# Designing a minibinder against a ZmpA/ZmpB/ZmpC family protein

The target is a bacterial protein related to the ZmpA/ZmpB/ZmpC metallo-endopeptidases, possibly a single domain of it. Its site consists of β-strands and adjoining loops.

Target sequence: TLDGLNDSYAFSISNLKAPLFFNLGGKVQNLDIKNASLNTSSKNPLATIAINANGATITNVAVEASIKGPQNVSGLVHSATNSTIKDVSFKGSIEVTGTDASLTGGILGNGTMASVGNAKVDATITLPGTENQVAGGIVGRTMLVYDVPG

Starting binder: MELEIVFSDGRRLKARIERLSPNTFRVSAELEGSGKVVSVEIERLSKDKLLVKIVTEDEVYEFELN

Computed backbone of the complex, before any changes:
Amino acid sequence: TLDGLNDSYAFSISNLKAPLFFNLGGKVQNLDIKNASLNTSSKNPLATIAINANGATITNVAVEASIKGPQNVSGLVHSATNSTIKDVSFKGSIEVTGTDASLTGGILGNGTMASVGNAKVDATITLPGTENQVAGGIVGRTMLVYDVPG
Amino acid sequence: MELEIVFSDGRRLKARIERLSPNTFRVSAELEGSGKVVSVEIERLSKDKLLVKIVTEDEVYEFELN
């Protein structure tokens, strides 16, 4: 469990260059990630807080980051199972550089038996687009919604 | 592009999507409320058409996106 809160202010991590956790099964809360810069040429997934969250809780976490990789790049978490992600935000950029199939979300790339709530995203997202590439959503499982009048 | 979806459990998704270039867009999105996972499934129907399904415990929404 990682808790960044004390009596006066939230804990910050600046200039993060790699995911905080590869596997997360505990709690991450009350944390600001500032000026993170994750960049890989590897096809391994990327995310700031966790690549895999299983049985985890992530609450009150704000992330500012630039994230770039060939596939499966998401803001906070790549894959979440039996996990809760709440009161979170992502601001910055997410750039997918490859044309293989990819799951991308501003908060979460893929969720199974997971809950996402009170989430905000303000991000520039680059997807090269191919015949076989599937774009992911921003919140929840993979959700990229289209223009719906009214 | 703006989108607002209110799910049957009362959660609200608001999103604004701006295309900056053919491969790059800016997304401003806010989900109010917490609940069980909503599955978004995307199936490519052709190189220019996508079928988007939004699946909850009780609901399925389908949209074509060009």
């Amino acid at each position: 469990t990682l808790d960044g809160l004390n009596d006066s202010y939230a804990f910050s991590i600046s200039n993060l260059k790699a995911p905080l956790f590869f596997n997360l099964g505990g709690k991450v809360q009350n944390l600001d990630i500032k000026n993170a810069s994750l960049n890989t040429s590897s096809k391994n997934p990327l995310a700031t807080i966790a690549i895999n969250a299983n049985g985890a809780t992530i609450t009150n976490v704000a992330v500012e980051a630039s994230i770039k990789g060939p596939q499966n790049v998401s803001g906070l978490v790549h894959s979440a199972t039996n996990s809760t992600i709440k009161d979170v935000s992502f601001k910055g950029s997410i750039e997918v550089t490859g044309t293989d199939a990819s799951l991308t979300g501003g908060i979460l790339g893929n969720g199974t038996m997971a809950s996402v709530g009170n989430a905000k995203v303000d991000a520039t997202i680059t997807l090269p687009g191919t015949e076989n590439q599937v774009a992911g959503g921003i919140v929840g499982r993979t959700m990229l919604v289209y223009d719906v009048p009214g | 592009m703006e989108l607002e979806i209110v799910f049957s459990d009362g959660r609200r998704l608001k999103a604004r999507i701006e295309r900056l270039s053919p491969n790059t867009f800016r997304v401003s999105a806010e989900l109010e409320g917490s609940g069980k996972v909503v599955s978004v499934e995307i199936e490519r129907l052709s190189k220019d058409k996508l079928l988007v399904k939004i699946v909850t415990e009780d609901e399925v929404y389908e949209f074509e996106l060009n």

All structures and outcomes here come from computation, not from experiment. Each mutant is built on and compared with the reference, the best design so far, and replaces it only by ranking better. Residues cited with numbers up to 66 are the binder's; higher numbers are the target's.

## p.Glu64Asp

The starting design has no reliable placement on the target, so Glu64, in strand 7, has no assignable partner. What does shortening it to aspartate do?

The ranking is essentially unchanged. The placement stays uncertain, leaving no contacts to interpret.

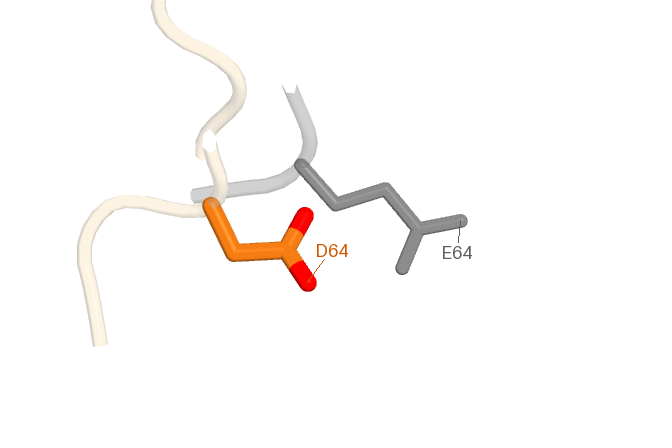
p.Glu64Asp, with the old binder overlaid on the new pose: old side chain gray, new orange, and target residues, elsewhere blue, too distant to draw. Only one of the repeated predictions is pictured each time, with dashes for its possible hydrogen bonds; the text counts only contacts that most of the models share.

## p.Phe25Val

Phe25, in strand 3, likewise has no defined contacts. How does the smaller valine fare?

The mutant ranks better and becomes the reference. The binder now adopts a defined pose, with Val25 hydrogen-bonded backbone to backbone with target Ile125. Removing the ring probably helps the strands pair.

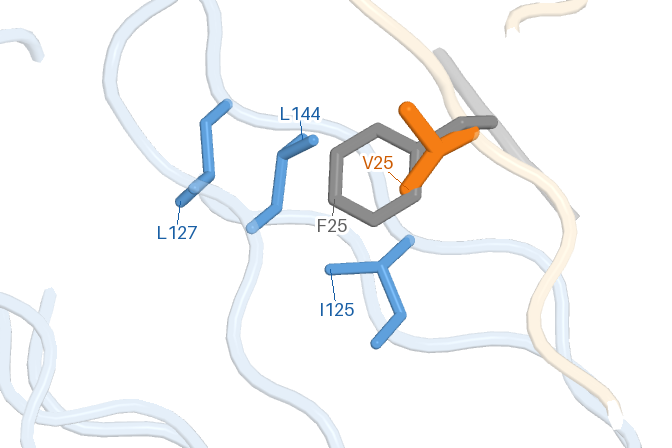
p.Phe25Val with target Ile125, Leu127 and Leu144.

## p.Val40Tyr

Val40, in strand 5, grazes target Gly137 and Ile138. What happens with tyrosine?

Computed binding holds level. Tyr40 only brushes Gly140, and binder Leu31 gains contact with Val116. The ring apparently finds little to grip.

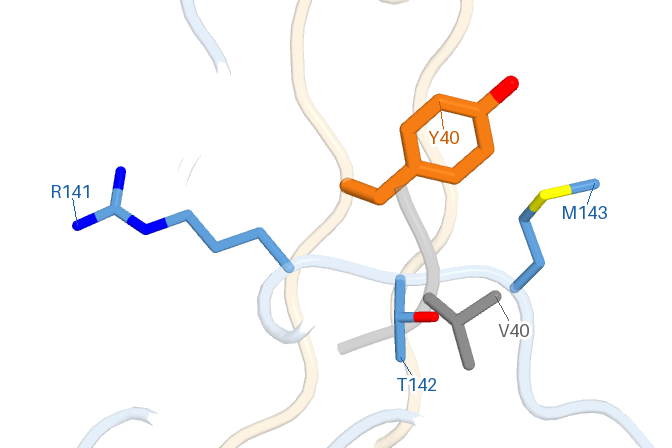
p.Val40Tyr, with the old binder overlaid on the new pose, beside target Arg141, Thr142 and Met143.

## p.Arg44Leu

Arg44, in strand 5, has no lasting target partner. Does leucine change the ranking?

This is a better predicted binder, and the substitution is kept. The pose shifts: Leu44 rests against target Leu127 and Thr130 and forms backbone hydrogen bonds with Asn132 and Gln133, while binder Glu43 meets Val134. A nonpolar side chain probably settles here more readily than a charged one.

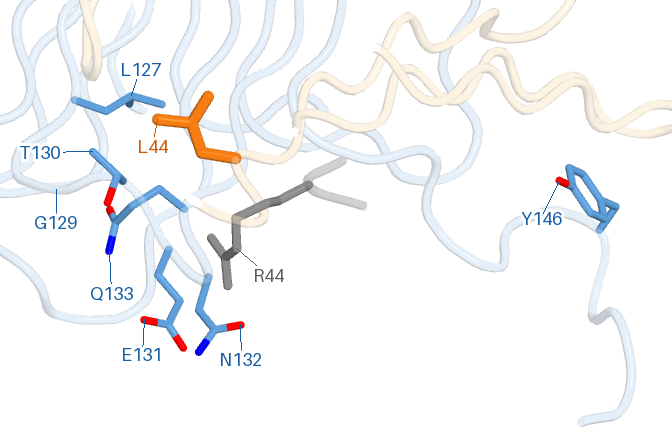
p.Arg44Leu with target residues including Leu127, Thr130, Asn132 and Gln133.

## p.Arg26Asn/p.Leu45Lys/p.Ser46Leu

Arg26, in strand 3, forms a salt bridge with target Asp122 and contacts Thr124. In strand 5, Leu45 skims Thr130 and Glu131, and Ser46 shares a backbone bond with Thr130. What follows from replacing all three?

The mutant ranks about level with the reference. Asn26 bonds to the Ala123 backbone, Lys45 makes only faint contacts, and Leu46 meets Glu131. A new salt bridge from binder Glu41 to Arg141 may offset the losses, which include Leu44's backbone bonds.

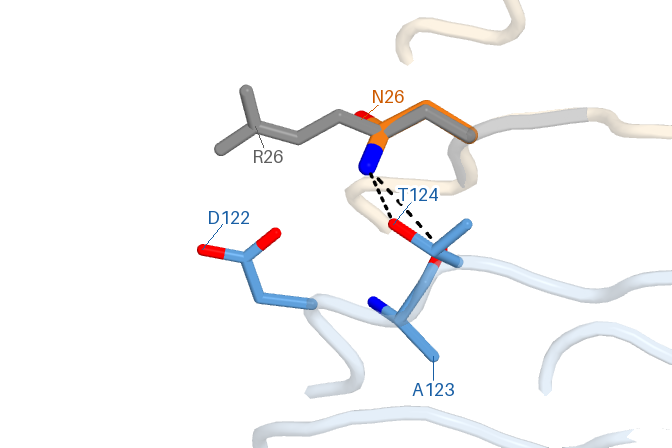
p.Arg26Asn with target Asp122, Ala123 and Thr124.

## p.Val38Phe

Loop residue Val38 lightly touches target Val139 and Thr142. What does phenylalanine do here?

Computed binding goes up, and Phe38 is carried forward. It merely grazes Val139, so its own contacts do not explain the gain. The effect may be indirect, as binder Leu31 and Val37 gain contact with Val116, and Glu41 with Val134.

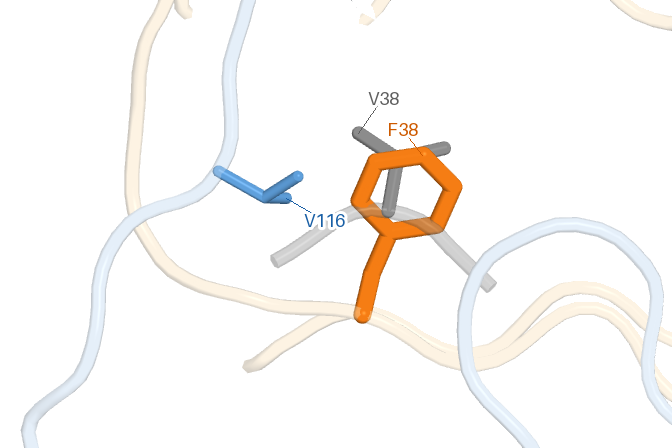
p.Val38Phe with target Val116.

## p.Asn23Asp/p.Ala29Thr/p.Leu31Tyr

Loop residue Asn23 bonds to the target Leu127 backbone through both backbone and side chain. In strand 3, Ala29 contacts Ile138 and Leu31 contacts Val116. How does this trio of substitutions rank?

It ranks worse. Backbone pairing persists, but Asp23, unable to donate a side-chain hydrogen bond, loses that link to Leu127. Thr29 adds contact with Gly137, and Tyr31 with Gly117 and Ile138. The lost bond or crowding could be responsible.

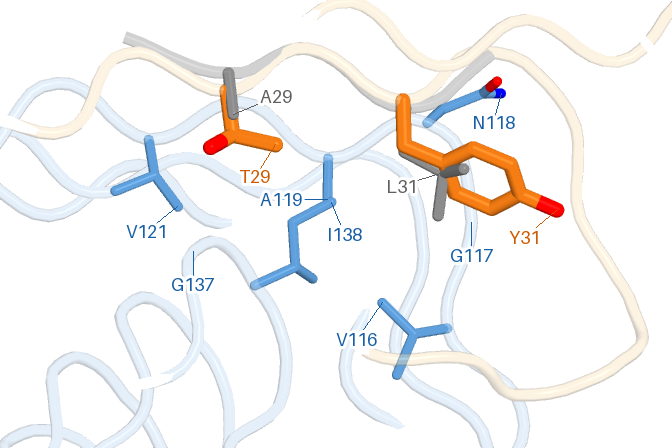
p.Ala29Thr/p.Leu31Tyr with target residues including Val116, Gly117, Gly137 and Ile138.

## p.Ile42Trp

Ile42, in strand 5, pairs its backbone with target Ala135. What is the effect of tryptophan?

The mutant is a far poorer predicted binder. Trp42 keeps the bond and presses against Ile125, Leu127 and Ala135, but binder Pro22, Val37 and Val40 each lose a contact. The bulky ring probably disturbs the wider fit.

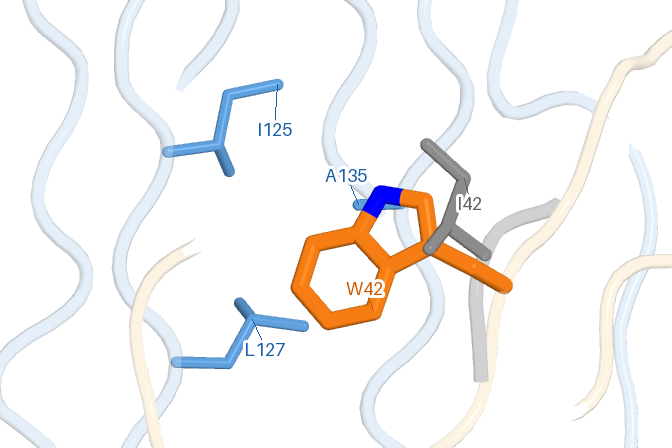
p.Ile42Trp with target Ile125, Leu127 and Ala135.

## p.Ala29Tyr

Ala29 pairs with target Val121 and lies against Ile138. How does a large aromatic residue compare?

The ranking hardly moves. Tyr29 retains both interactions and adds packing with Val121 and Gly137, suggesting that bulk is tolerated here without benefit.

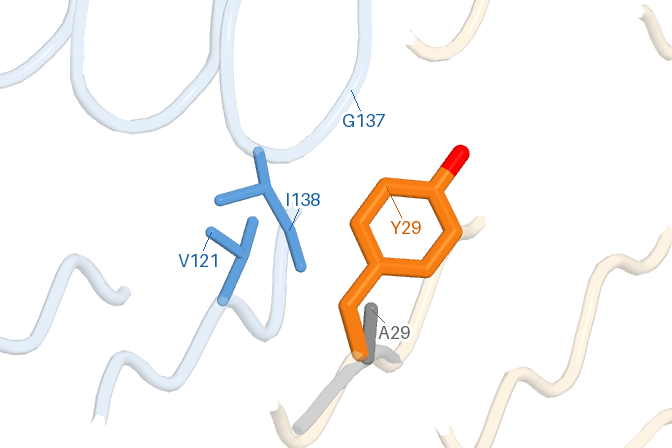
p.Ala29Tyr with target Val121, Gly137 and Ile138.

## p.Arg19Gln/p.Ser34Ile/p.Gly35Val

Arg19, in strand 2, bonds to the target Thr130 backbone. In strand 4, Ser34 brushes Lys86, Val116 and Gly117, and Gly35 pairs with Val116. What happens when all three change?

Computed binding goes down sharply, and the binder can no longer be placed reliably. Adjacent β-branched residues may distort a segment that relies on glycine, though losing Arg19 could also matter.

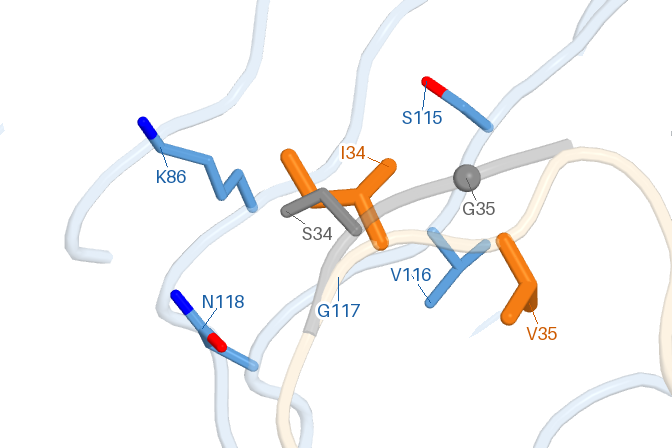
p.Ser34Ile/p.Gly35Val with target Lys86 and Ser115 through Asn118.

## p.Glu41Gln

Glu41, in strand 5, lies against target Val134 and Val145. Does removing its charge matter?

The mutant ranks much the same. Gln41 still contacts Val134, and binder Ser46 gains a backbone bond with Thr130. The charge seems dispensable in this reference.

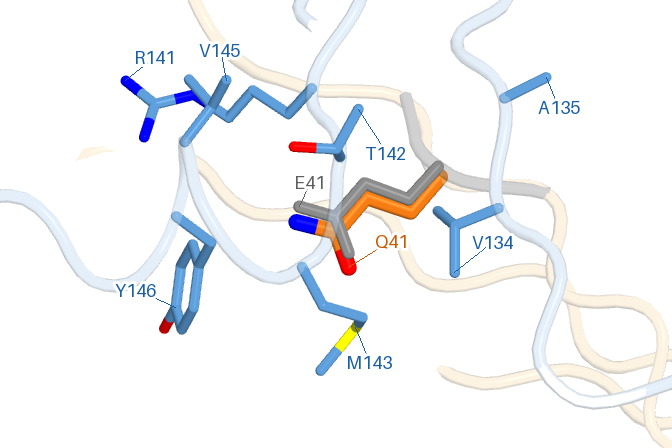
p.Glu41Gln with target residues including Val134, Arg141 and Val145.

## p.Ser34Glu/p.Val40Met/p.Lys47Pro

Ser34 sits loosely by target Lys86, Val40 makes backbone bonds with Gly137 and Val139, and loop residue Lys47 skims Thr130. How does this combination fare?

It ranks better and becomes the reference. Glu34 forms a salt bridge with Lys86 and contacts Gly117, Met40 preserves valine's interactions, and Pro47 rests on Thr130. Charge pairing is a plausible contributor, but no substitution is tested alone.

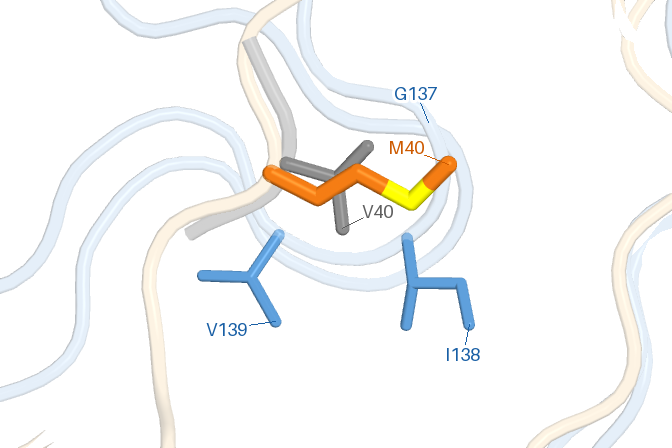
p.Val40Met with target Gly137, Ile138 and Val139.

## p.Val25Thr/p.Leu31Val/p.Glu41Ser

Val25 pairs with target Ile125, Leu31 contacts Val116, and Glu41 touches Val134 and now forms a salt bridge with Arg141. What do these replacements do?

They give a poorer predicted binder. Thr25 keeps its pairing, Val31 trades Val116 for Ala119 and Ile138, and Ser41 loses the salt bridge. Shorter reach at positions 31 and 41 may contribute, as may polarity at 25.

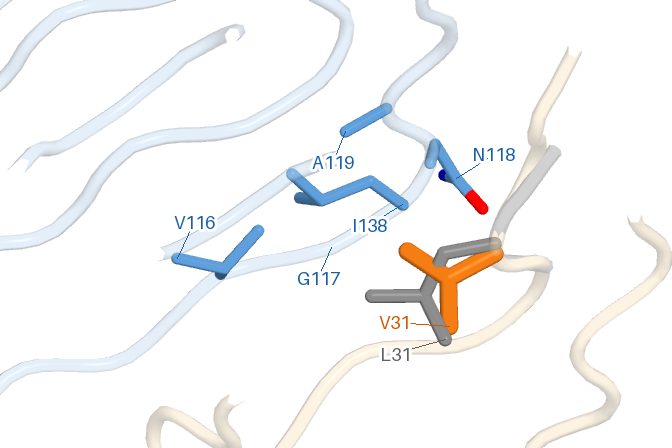
p.Leu31Val with target Val116 through Ala119, and Ile138.

## p.Val25Phe

Val25 holds target Ile125 through its backbone. What if the original phenylalanine returns?

Computed binding goes down. Phe25 adds packing with Ile125, Leu127 and Ala135, but binder Leu44 loses its hold on Leu127, Thr130 and Asn132. The ring meets the same patch as Trp42 and seems to displace more useful contacts.

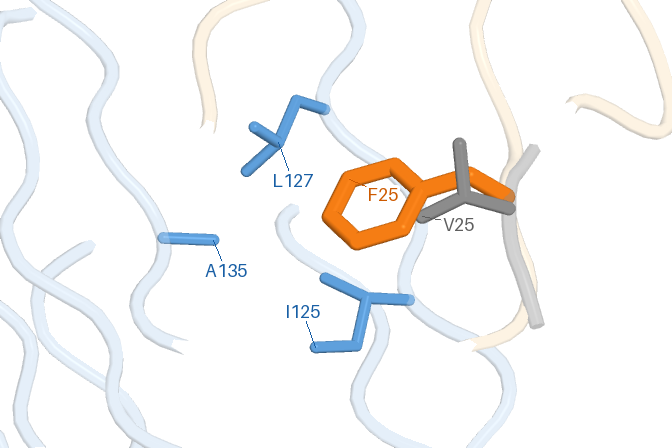
p.Val25Phe with target Ile125, Leu127 and Ala135.

## p.Val37Gly

Loop residue Val37 nestles among target Gly111, Ala114, Ser115, Val116 and Thr142. What does removing its side chain do?

Computed binding stays about level. Gly37 makes only glancing contacts, but binder Lys36 now lies against Met113, Ala114 and Ser115, possibly compensating.

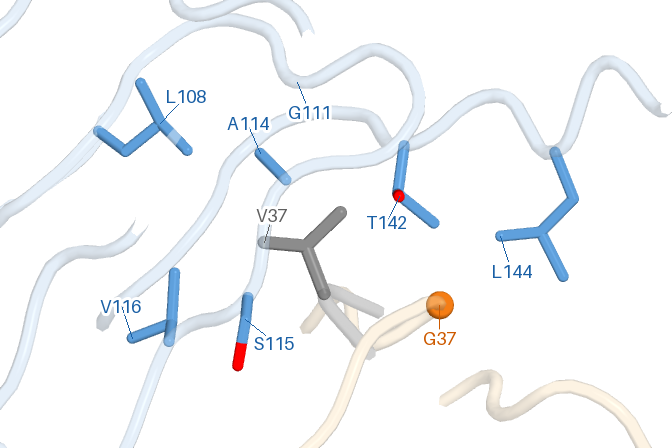
p.Val37Gly with target residues including Ala114, Val116 and Thr142.

## p.Pro22Thr/p.Val27Ser/p.Leu31Ile

Loop residue Pro22 contacts target Thr130, while in strand 3 Val27 contacts Gly137 and Leu31 contacts Val116. Where does this mutant rank?

It ranks worse than the reference. Thr22 only grazes Thr130, Ser27 loses Gly137, and Ile31 moves from Val116 to Ala119 and Ile138. Backbone pairing survives, so altered packing is the likely cause, though the substitutions cannot be separated.

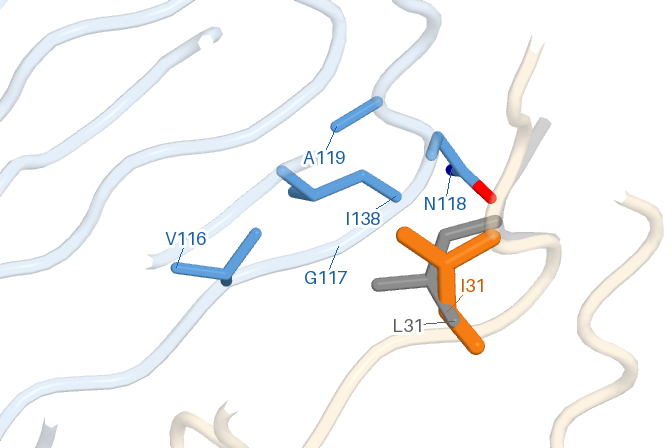
p.Leu31Ile with target Val116 through Ala119, and Ile138.

## What this target wants from a binder

The best design carries p.Phe25Val/p.Ser34Glu/p.Val38Phe/p.Val40Met/p.Arg44Leu/p.Lys47Pro. It ranks far better than the start, and its interface is confidently predicted.

Final binder: MELEIVFSDGRRLKARIERLSPNTVRVSAELEGEGKVFSMEIELLSPDKLLVKIVTEDEVYEFELN

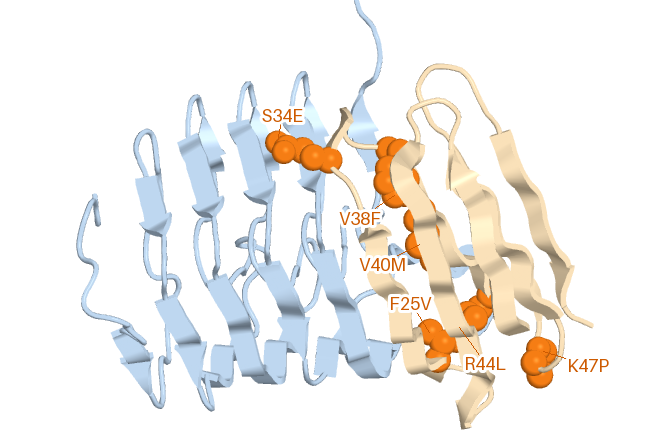
The final complex, with the target pale blue, the binder pale orange and substituted side chains as orange spheres.

The predictions favor backbone pairing along two stretches: binder residues 23–31 with target Asn118–Leu127, and binder residues 40–46 with target Thr130–Val139. They prefer compact nonpolar side chains at 25 and 42, leucine at 44 and phenylalanine at 38. Glutamate at 34, facing Lys86, is favored together with Met40 and Pro47. Leucine seems worth keeping at 31, although it is only ever changed alongside other residues. Positions 29, 37, 40 and 41 each tolerate a single substitution.

The predictions disfavor aromatic bulk against target Ile125, Leu127 and Ala135, even when it adds contacts. Less certainly, they disfavor β-branched residues at 34 and 35, and the loss of Asn23's side-chain bond or the packing of Pro22 and Val27.